Student: What is the target, and where does the binder sit?

Tutor: It is an ArnR1-like winged helix-turn-helix domain-containing protein from Capnocytophaga. The binder, a nanobody, is modelled against a patch of helices and loops.

Student: The target sequence is: METKEEKIREMCKLIILHISSKKVINTSFAFRNIFSNLLGFIVDEASIIHELLLEGKLVSDGVFDNSTFYKSVSCTEKGKKYYNDNIHKIDIIESDFPDKKLEMLQFYLGLKRPS

The starting nanobody is: EVQLVESGGRLVRTGGSLRLSCAASGLTSNIDLDSWFRQAPGKEREVVADIIVSGGGTWHADFVKGRFTISRDNAKNTVYLQMNSLKPEDTAVYYCAREVDEFLDVIYHWGQGTQVTVSS

The predicted pose of the binder on its target:
Amino acid sequence: METKEEKIREMCKLIILHISSKKVINTSFAFRNIFSNLLGFIVDEASIIHELLLEGKLVSDGVFDNSTFYKSVSCTEKGKKYYNDNIHKIDIIESDFPDKKLEMLQFYLGLKRPS
Amino acid sequence: EVQLVESGGRLVRTGGSLRLSCAASGLTSNIDLDSWFRQAPGKEREVVADIIVSGGGTWHADFVKGRFTISRDNAKNTVYLQMNSLKPEDTAVYYCAREVDEFLDVIYHWGQGTQVTVSS
């Protein structure tokens, strides 16, 4: 049904919504770092955040000058609803994640309590 | 333990210039953002400027645009605020702040502040 790329994008979307529902994230650069460490490659987080902003699932104070990074990202009630409706439907391709990375993924998705 | 220490605040005349510095002690790896805030007497603390550690993206509040410039020296892990065309309403305690990624959390650290006073 969905491609691997589409599944990864949805996963990243849910991670952004979960993290930004806990606190305001002062720069979306944090997500660049989170995804790089989690996945081992650069994700276009700006594209994902832009989509979520257009859909009213996030709010932001705009984009930093001469960059693609968003300022003061936080999750709206619509974003929280989307997360809640979709978090248990996510199809994680476990073979793409070593055990340590899978544990990090589950934590960022809000599916595992931190130790 | 991370500590941020501001310096450079002093009394200057209207129209003058001043450069604030913020140095860090302790480990400061995985830095996302450096910021300057200010707080005038009887007012709430407000963000003045931000700089993304990598890539150099900046943001400046409208009330300081064209007058203040945030910058960073990556080798010294130090952030600066160049303040030009100072006005009496810029009088405040200026704080630096730093957002870091630490142990799967995003954490914000604050300095102690430095007083800037602009006389007419």
């Amino acid at each position: 049904m969905e491609t691997k790329e589409e599944k990864i994008r949805e996963m990243c979307k849910l991670i952004i919504l979960h993290i930004s529902s806990k606190k305001v994230i002062n720069t979306s650069f944090a997500f660049r770092n989170i995804f790089s460490n989690l996945l081992g490659f650069i994700v276009d987080e700006a594209s994902i955040i832009h989509e979520l902003l257009l859909e009213g699932k996030l709010v932001s104070d705009g984009v930093f000058d001469n960059s693609t990074f968003y300022k003061s990202v936080s999750c709206t009630e619509k974003g929280k609803k989307y997360y809640n409706d979709n978090i248990h439907k996510i199809d994680i391709i476990e073979s793409d994640f070593p055990d340590k990375k899978l544990e990090m993924l589950q934590f960022y998705l809000g599916l595992k309590r931190p130790s | 333990e991370v500590q941020l220490v501001e310096s450079g605040g002093r009394l200057v005349r209207t129209g003058g210039s001043l450069r604030l510095s913020c140095a860090a002690s302790g480990l400061t790896s995985n830095i996302d953002l450096d910021s300057w805030f200010r707080q005038a007497p009887g007012k709430e603390r407000e963000v003045v400027a931000d700089i993304i550690v990598s890539g150099g993206g900046t943001w400046h509040a409208d009330f300081v645009k064209g007058r203040f410039t945030i910058s960073r020296d990556n080798a010294k892990n130090t952030v600066y605020l160049q303040m030009n065309s100072l006005k009496p309403e810029d009088t405040a305690v200026y704080y630096c702040a730093r957002e870091v990624d630490e142990f799967l959390d995003v954490i914000y650290h604050w300095g102690q502040g430095t007083q800037v006073t602009v006389s007419s």

Tutor: Numbering is sequential along each chain, with no antibody scheme. All structures and outcomes here are predictions, untested by experiment.

Student: Does G to D at position 55 weaken or strengthen the binder's grip?

Tutor: It strengthens the predicted grip greatly. This CDR2 glycine has no steady contact, whereas aspartate hydrogen-bonds to target S67 and rests against target F69, probably anchoring CDR2 to that loop. This mutant becomes the best design so far.

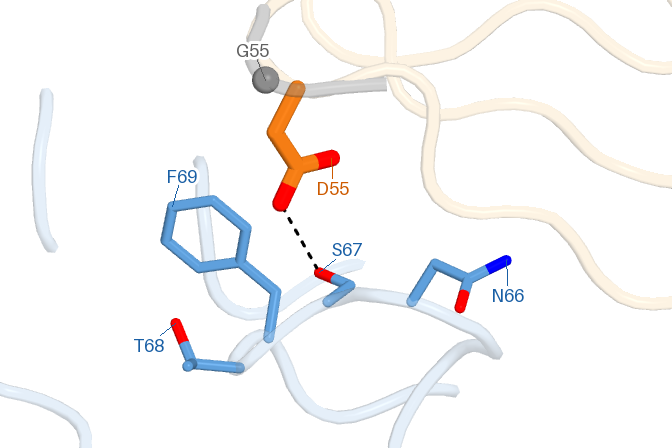
G to D at position 55 near target S67 and F69, with the old side chain gray, the new orange and target residues blue. Here and below, any dashes link polar atoms that lie close in one sampled model; the description keeps to bonds found in a majority of the models.

Student: How does G to H at position 57, with T to L at 58, compare with that design?

Tutor: It probably performs far worse. Binder G57 grazes target residues 64 to 67, and binder T58 shares a backbone hydrogen bond with target D65. Crowding is plausible, but the mutant cannot be placed reliably enough to tell.

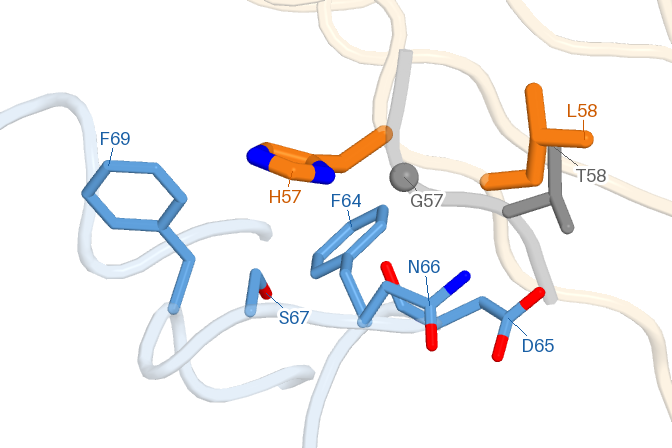
G to H at position 57 and T to L at 58, near target F64 to S67.

Student: Might W to A at position 59 bind more poorly?

Tutor: Yes, much poorer binding is expected. Alanine still touches target F64 and K71, but a methyl group presumably cannot replace the broad tryptophan ring. Binder D50 also loses its contact with F64.

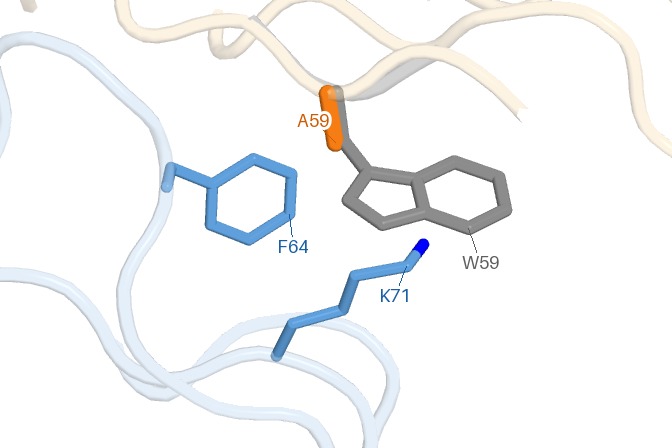
W to A at position 59, beside target F64 and K71.

Student: Does D to V at position 32, with D to T at 101, reduce affinity?

Tutor: No, predicted affinity rises, and both mutations are kept. In CDR1, D32 touches only target F29, while valine adds T27, A30 and N33. In CDR3, threonine retains the hydrogen bond to target N33 and adds packing against A30 and I34. This partly nonpolar surface may prefer uncharged partners, though neither mutation can be credited alone.

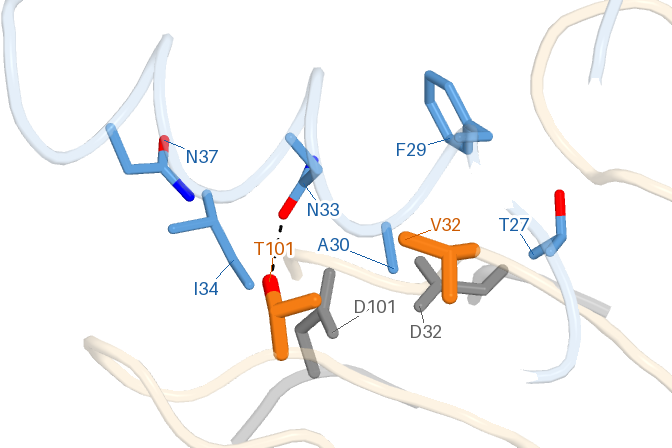
D to V at position 32 and D to T at 101, near target F29, A30, N33 and I34.

Student: Briefly: T to E at position 101, F to M at 103, and binding?

Tutor: Predicted binding suffers. Glutamate keeps the hydrogen bond to target N33 but gives up A30 and I34, and methionine loses the phenylalanine's contact with target L38. Either loss of nonpolar packing could be responsible.

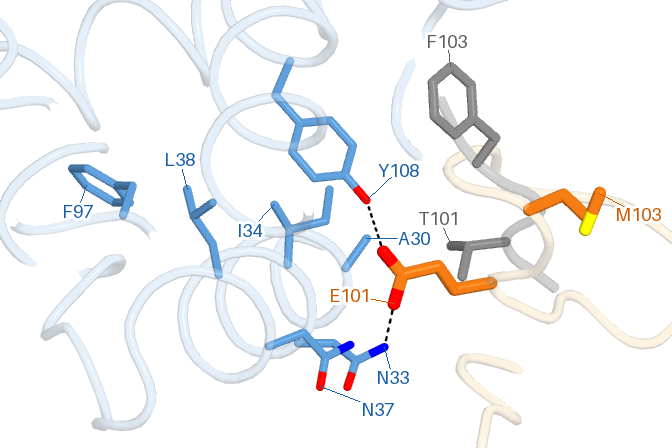
T to E at position 101 and F to M at 103, near target N33, I34 and L38.

Student: Does V to Y at position 32 loosen or tighten the grip?

Tutor: Neither, the modelled grip is essentially unchanged. Tyrosine meets the same target residues, T27, F29, A30 and N33, so there seems to be room for a ring but no reward. Valine stays.

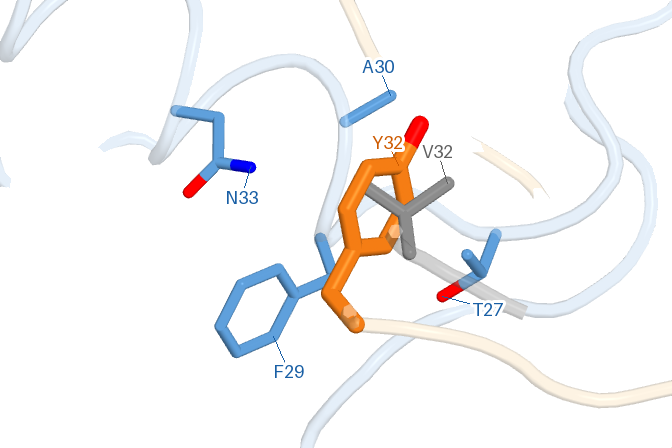
V to Y at position 32, beside target T27, F29, A30 and N33.

Student: Evaluate I to M at position 52 against the best design so far.

Tutor: It probably matches it. Methionine keeps target F64 and F69 and trades F29 for T27, suggesting that this aromatic patch accepts more than one hydrophobic shape. Isoleucine stays.

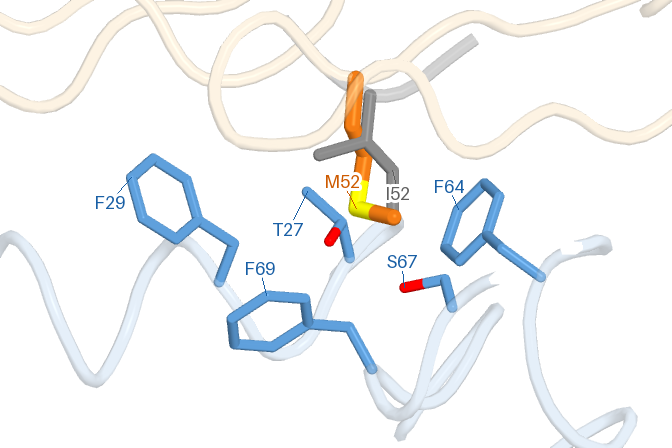
I to M at position 52, among target T27, F29, F64 and F69.

Student: Might S to E at position 54, with G to F at 57, bind more poorly?

Tutor: Yes, poorer binding is expected. Glutamate touches target F29 as serine does. Phenylalanine lies against target N66, S67 and F69, but binder D55 loses its hold on S67 and F69. The ring may be displacing a more valuable interaction.

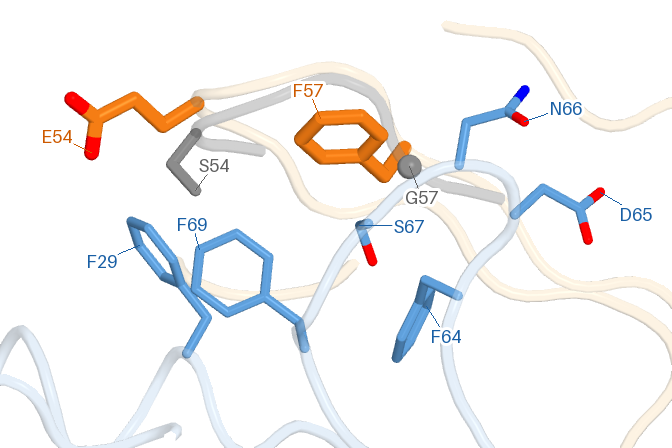
S to E at position 54 and G to F at 57, near target F29, N66, S67 and F69.

Student: Does T to F at position 101, with V to E at 106, reduce affinity?

Tutor: Yes, computed affinity falls. Phenylalanine keeps target A30 and I34 but cannot hydrogen-bond to N33. Glutamate touches target K23, yet lacks the valine's backbone hydrogen bond to it and its packing against target I25. A nearby opposite charge apparently does not make up for these losses.

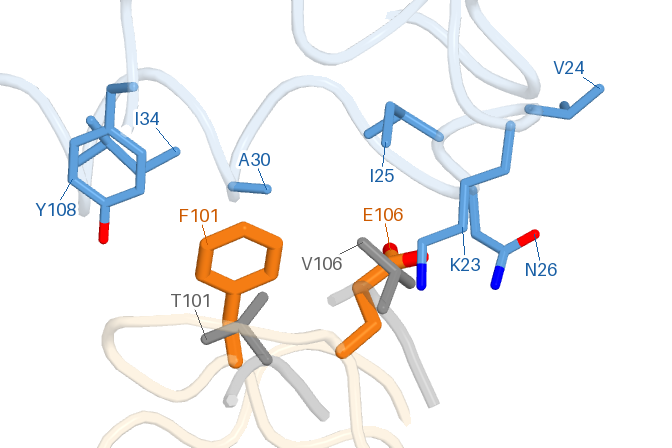
T to F at position 101 and V to E at 106, near target K23, I25, A30 and I34.

Student: In short, what do V to G at position 32 and T to V at 101 do?

Tutor: They impair predicted binding. Glycine only brushes target T27 and F29, giving up A30 and N33. Binder V101 sits against target A30, N33 and I34 without threonine's hydrogen bond. This mutant cannot separate the two effects.

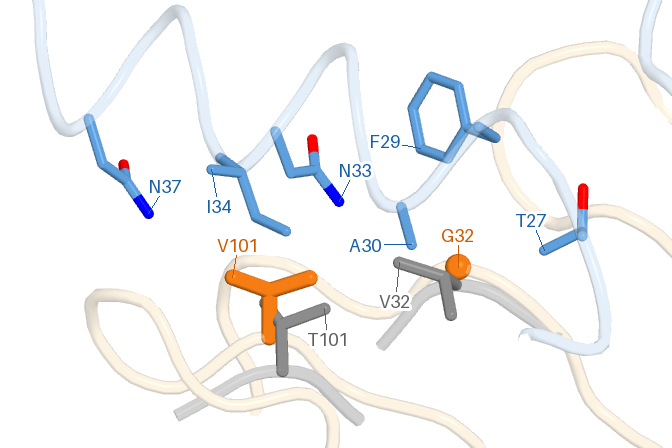
V to G at position 32 and T to V at 101, near target F29, A30, N33 and I34.

Student: Does I to L at position 52, with L to F at 104, weaken or strengthen the grip?

Tutor: Neither, the predicted grip is about the same. Binder L52 swaps target F29 for T27. Binder F104 extends the old contact with target I19 to I34, L38, M104, L105 and Y108, while contacts with target I25 and between binder L33 and target T27 disappear. The wider packing brings no net gain, and neither mutation is kept.

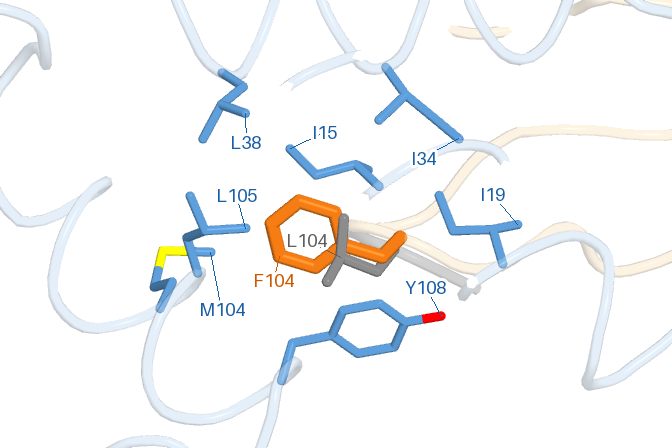
L to F at position 104, among target I19, I34, L38, M104, L105 and Y108.

Student: How does T to Y at position 101 compare with the best design so far?

Tutor: It probably performs about equally. Tyrosine leans on target N33 and N37, in place of packing against A30 and I34 and hydrogen-bonding to N33. That bond therefore seems replaceable, though threonine stays.

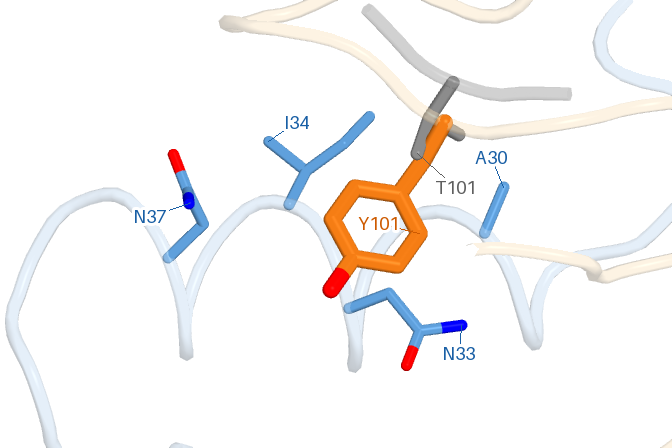
T to Y at position 101, beside target A30, N33, I34 and N37.

Student: Might G to M at position 57, with L to Y at 104, bind more poorly?

Tutor: Yes, far poorer binding is expected. Methionine presses on target S67, and binder D55 loses its hydrogen bond there. Tyrosine leaves the leucine's partner, target I19, for target M104, F107 and Y108. Either rearrangement could contribute.

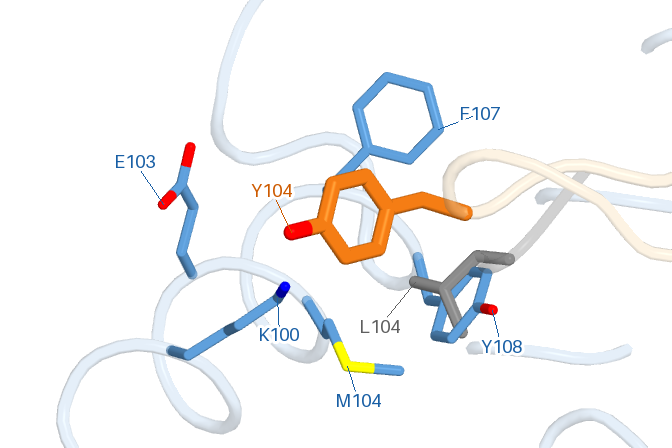
L to Y at position 104 near target M104, F107 and Y108, with the old binder laid onto the new pose.

Student: Does I to D at position 31 reduce affinity?

Tutor: No, predicted affinity increases, and the mutation is kept. Both residues merely skim target F29, so direct contacts do not explain it. Elsewhere, binder S29 gains a backbone hydrogen bond to target N33 and binder W59 reaches target D61, perhaps because the nanobody settles differently.

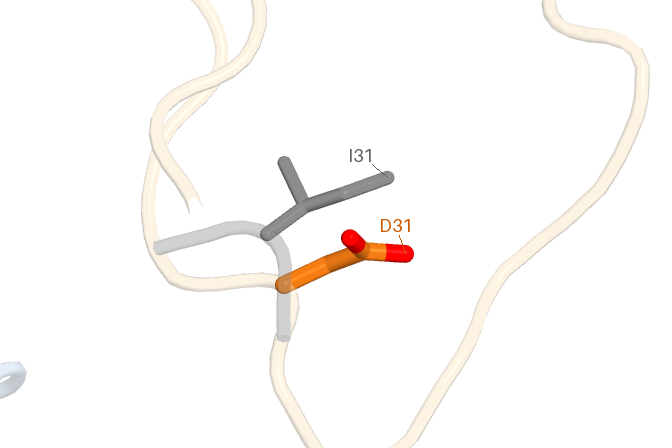
I to D at position 31, with no target residue close enough to draw.

Student: Briefly: V to G at position 32 on this new design, and binding?

Tutor: It impairs binding in the model. Valine covers target F29, A30 and N33, while glycine scarcely reaches F29. Binder S29 and N30 also lose their hydrogen bonds to target N33 and N37, so a side chain here may both pack and steady CDR1.

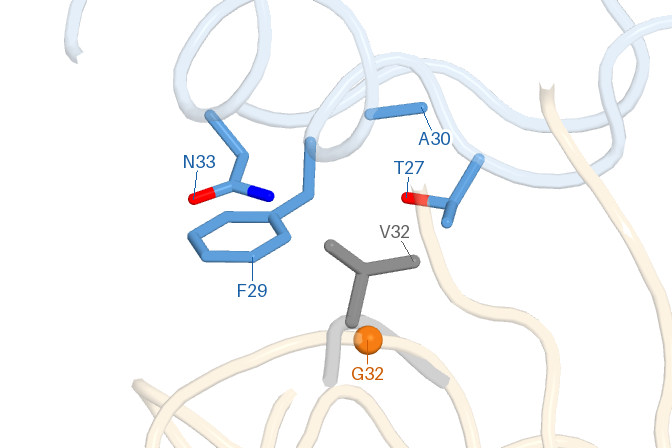
V to G at position 32, beside target T27, F29, A30 and N33.

Student: Does G to N at position 57 weaken or strengthen the grip?

Tutor: It weakens the predicted grip. Like glycine, asparagine only grazes the target loop, but binder D55 loses target S67 and F69. That hydrogen bond also vanishes in the phenylalanine and methionine mutants, suggesting that glycine supplies the space or backbone shape D55 needs.

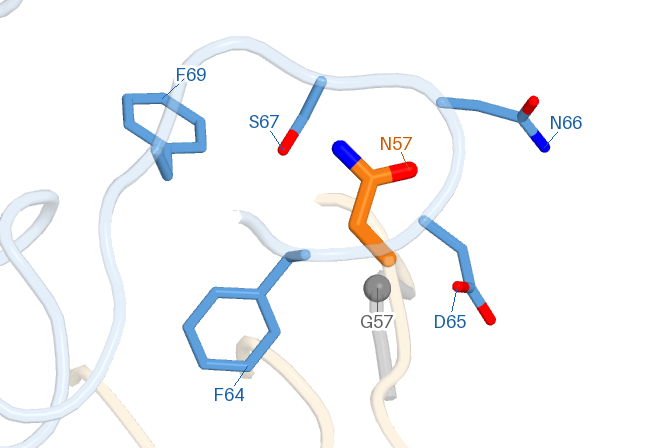
G to N at position 57, near target F64 to S67 and F69.

Student: Which design is best overall?

Tutor: The one with I to D at position 31, D to V at 32, G to D at 55 and D to T at 101. It is predicted to bind far better than the start, with a confidently modelled interface.

Its sequence is: EVQLVESGGRLVRTGGSLRLSCAASGLTSNDVLDSWFRQAPGKEREVVADIIVSDGGTWHADFVKGRFTISRDNAKNTVYLQMNSLKPEDTAVYYCAREVTEFLDVIYHWGQGTQVTVSS

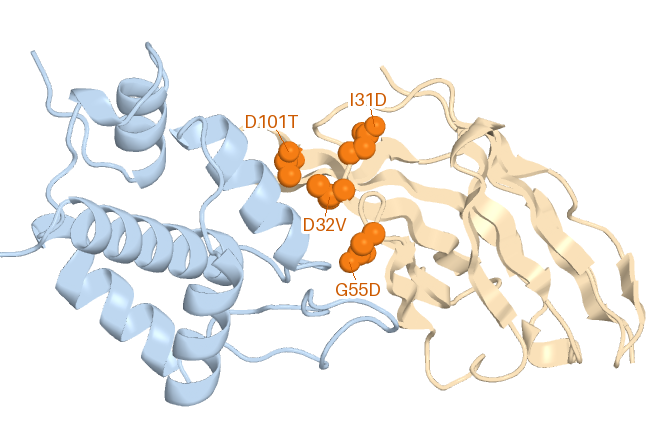
The final complex, with the target pale blue, the binder pale orange and side chains that differ from the start as orange spheres.

Student: What does this target want from a binder?

Tutor: The predictions favor hydrophobic cover for target F29, F64 and F69, with a large ring at binder 59 and an aliphatic residue at 52. Beside these, binder D55 hydrogen-bonds to target S67, and binder D50 pairs with target K71.

Along the target helix bearing A30 and N33, they favor uncharged side chains that pack: valine or tyrosine at binder 32, and threonine or tyrosine at 101. Aspartate at 31 seems to help indirectly. Binder F103 and L104 cover a nonpolar helical surface, while binder D105 and the V106 backbone hold target K23.

They argue against stripping the side chain from binder 32 or 59, and against replacing binder G57. Glutamate at binder 54, 101 or 106 is also suspect, although each appears only alongside another mutation.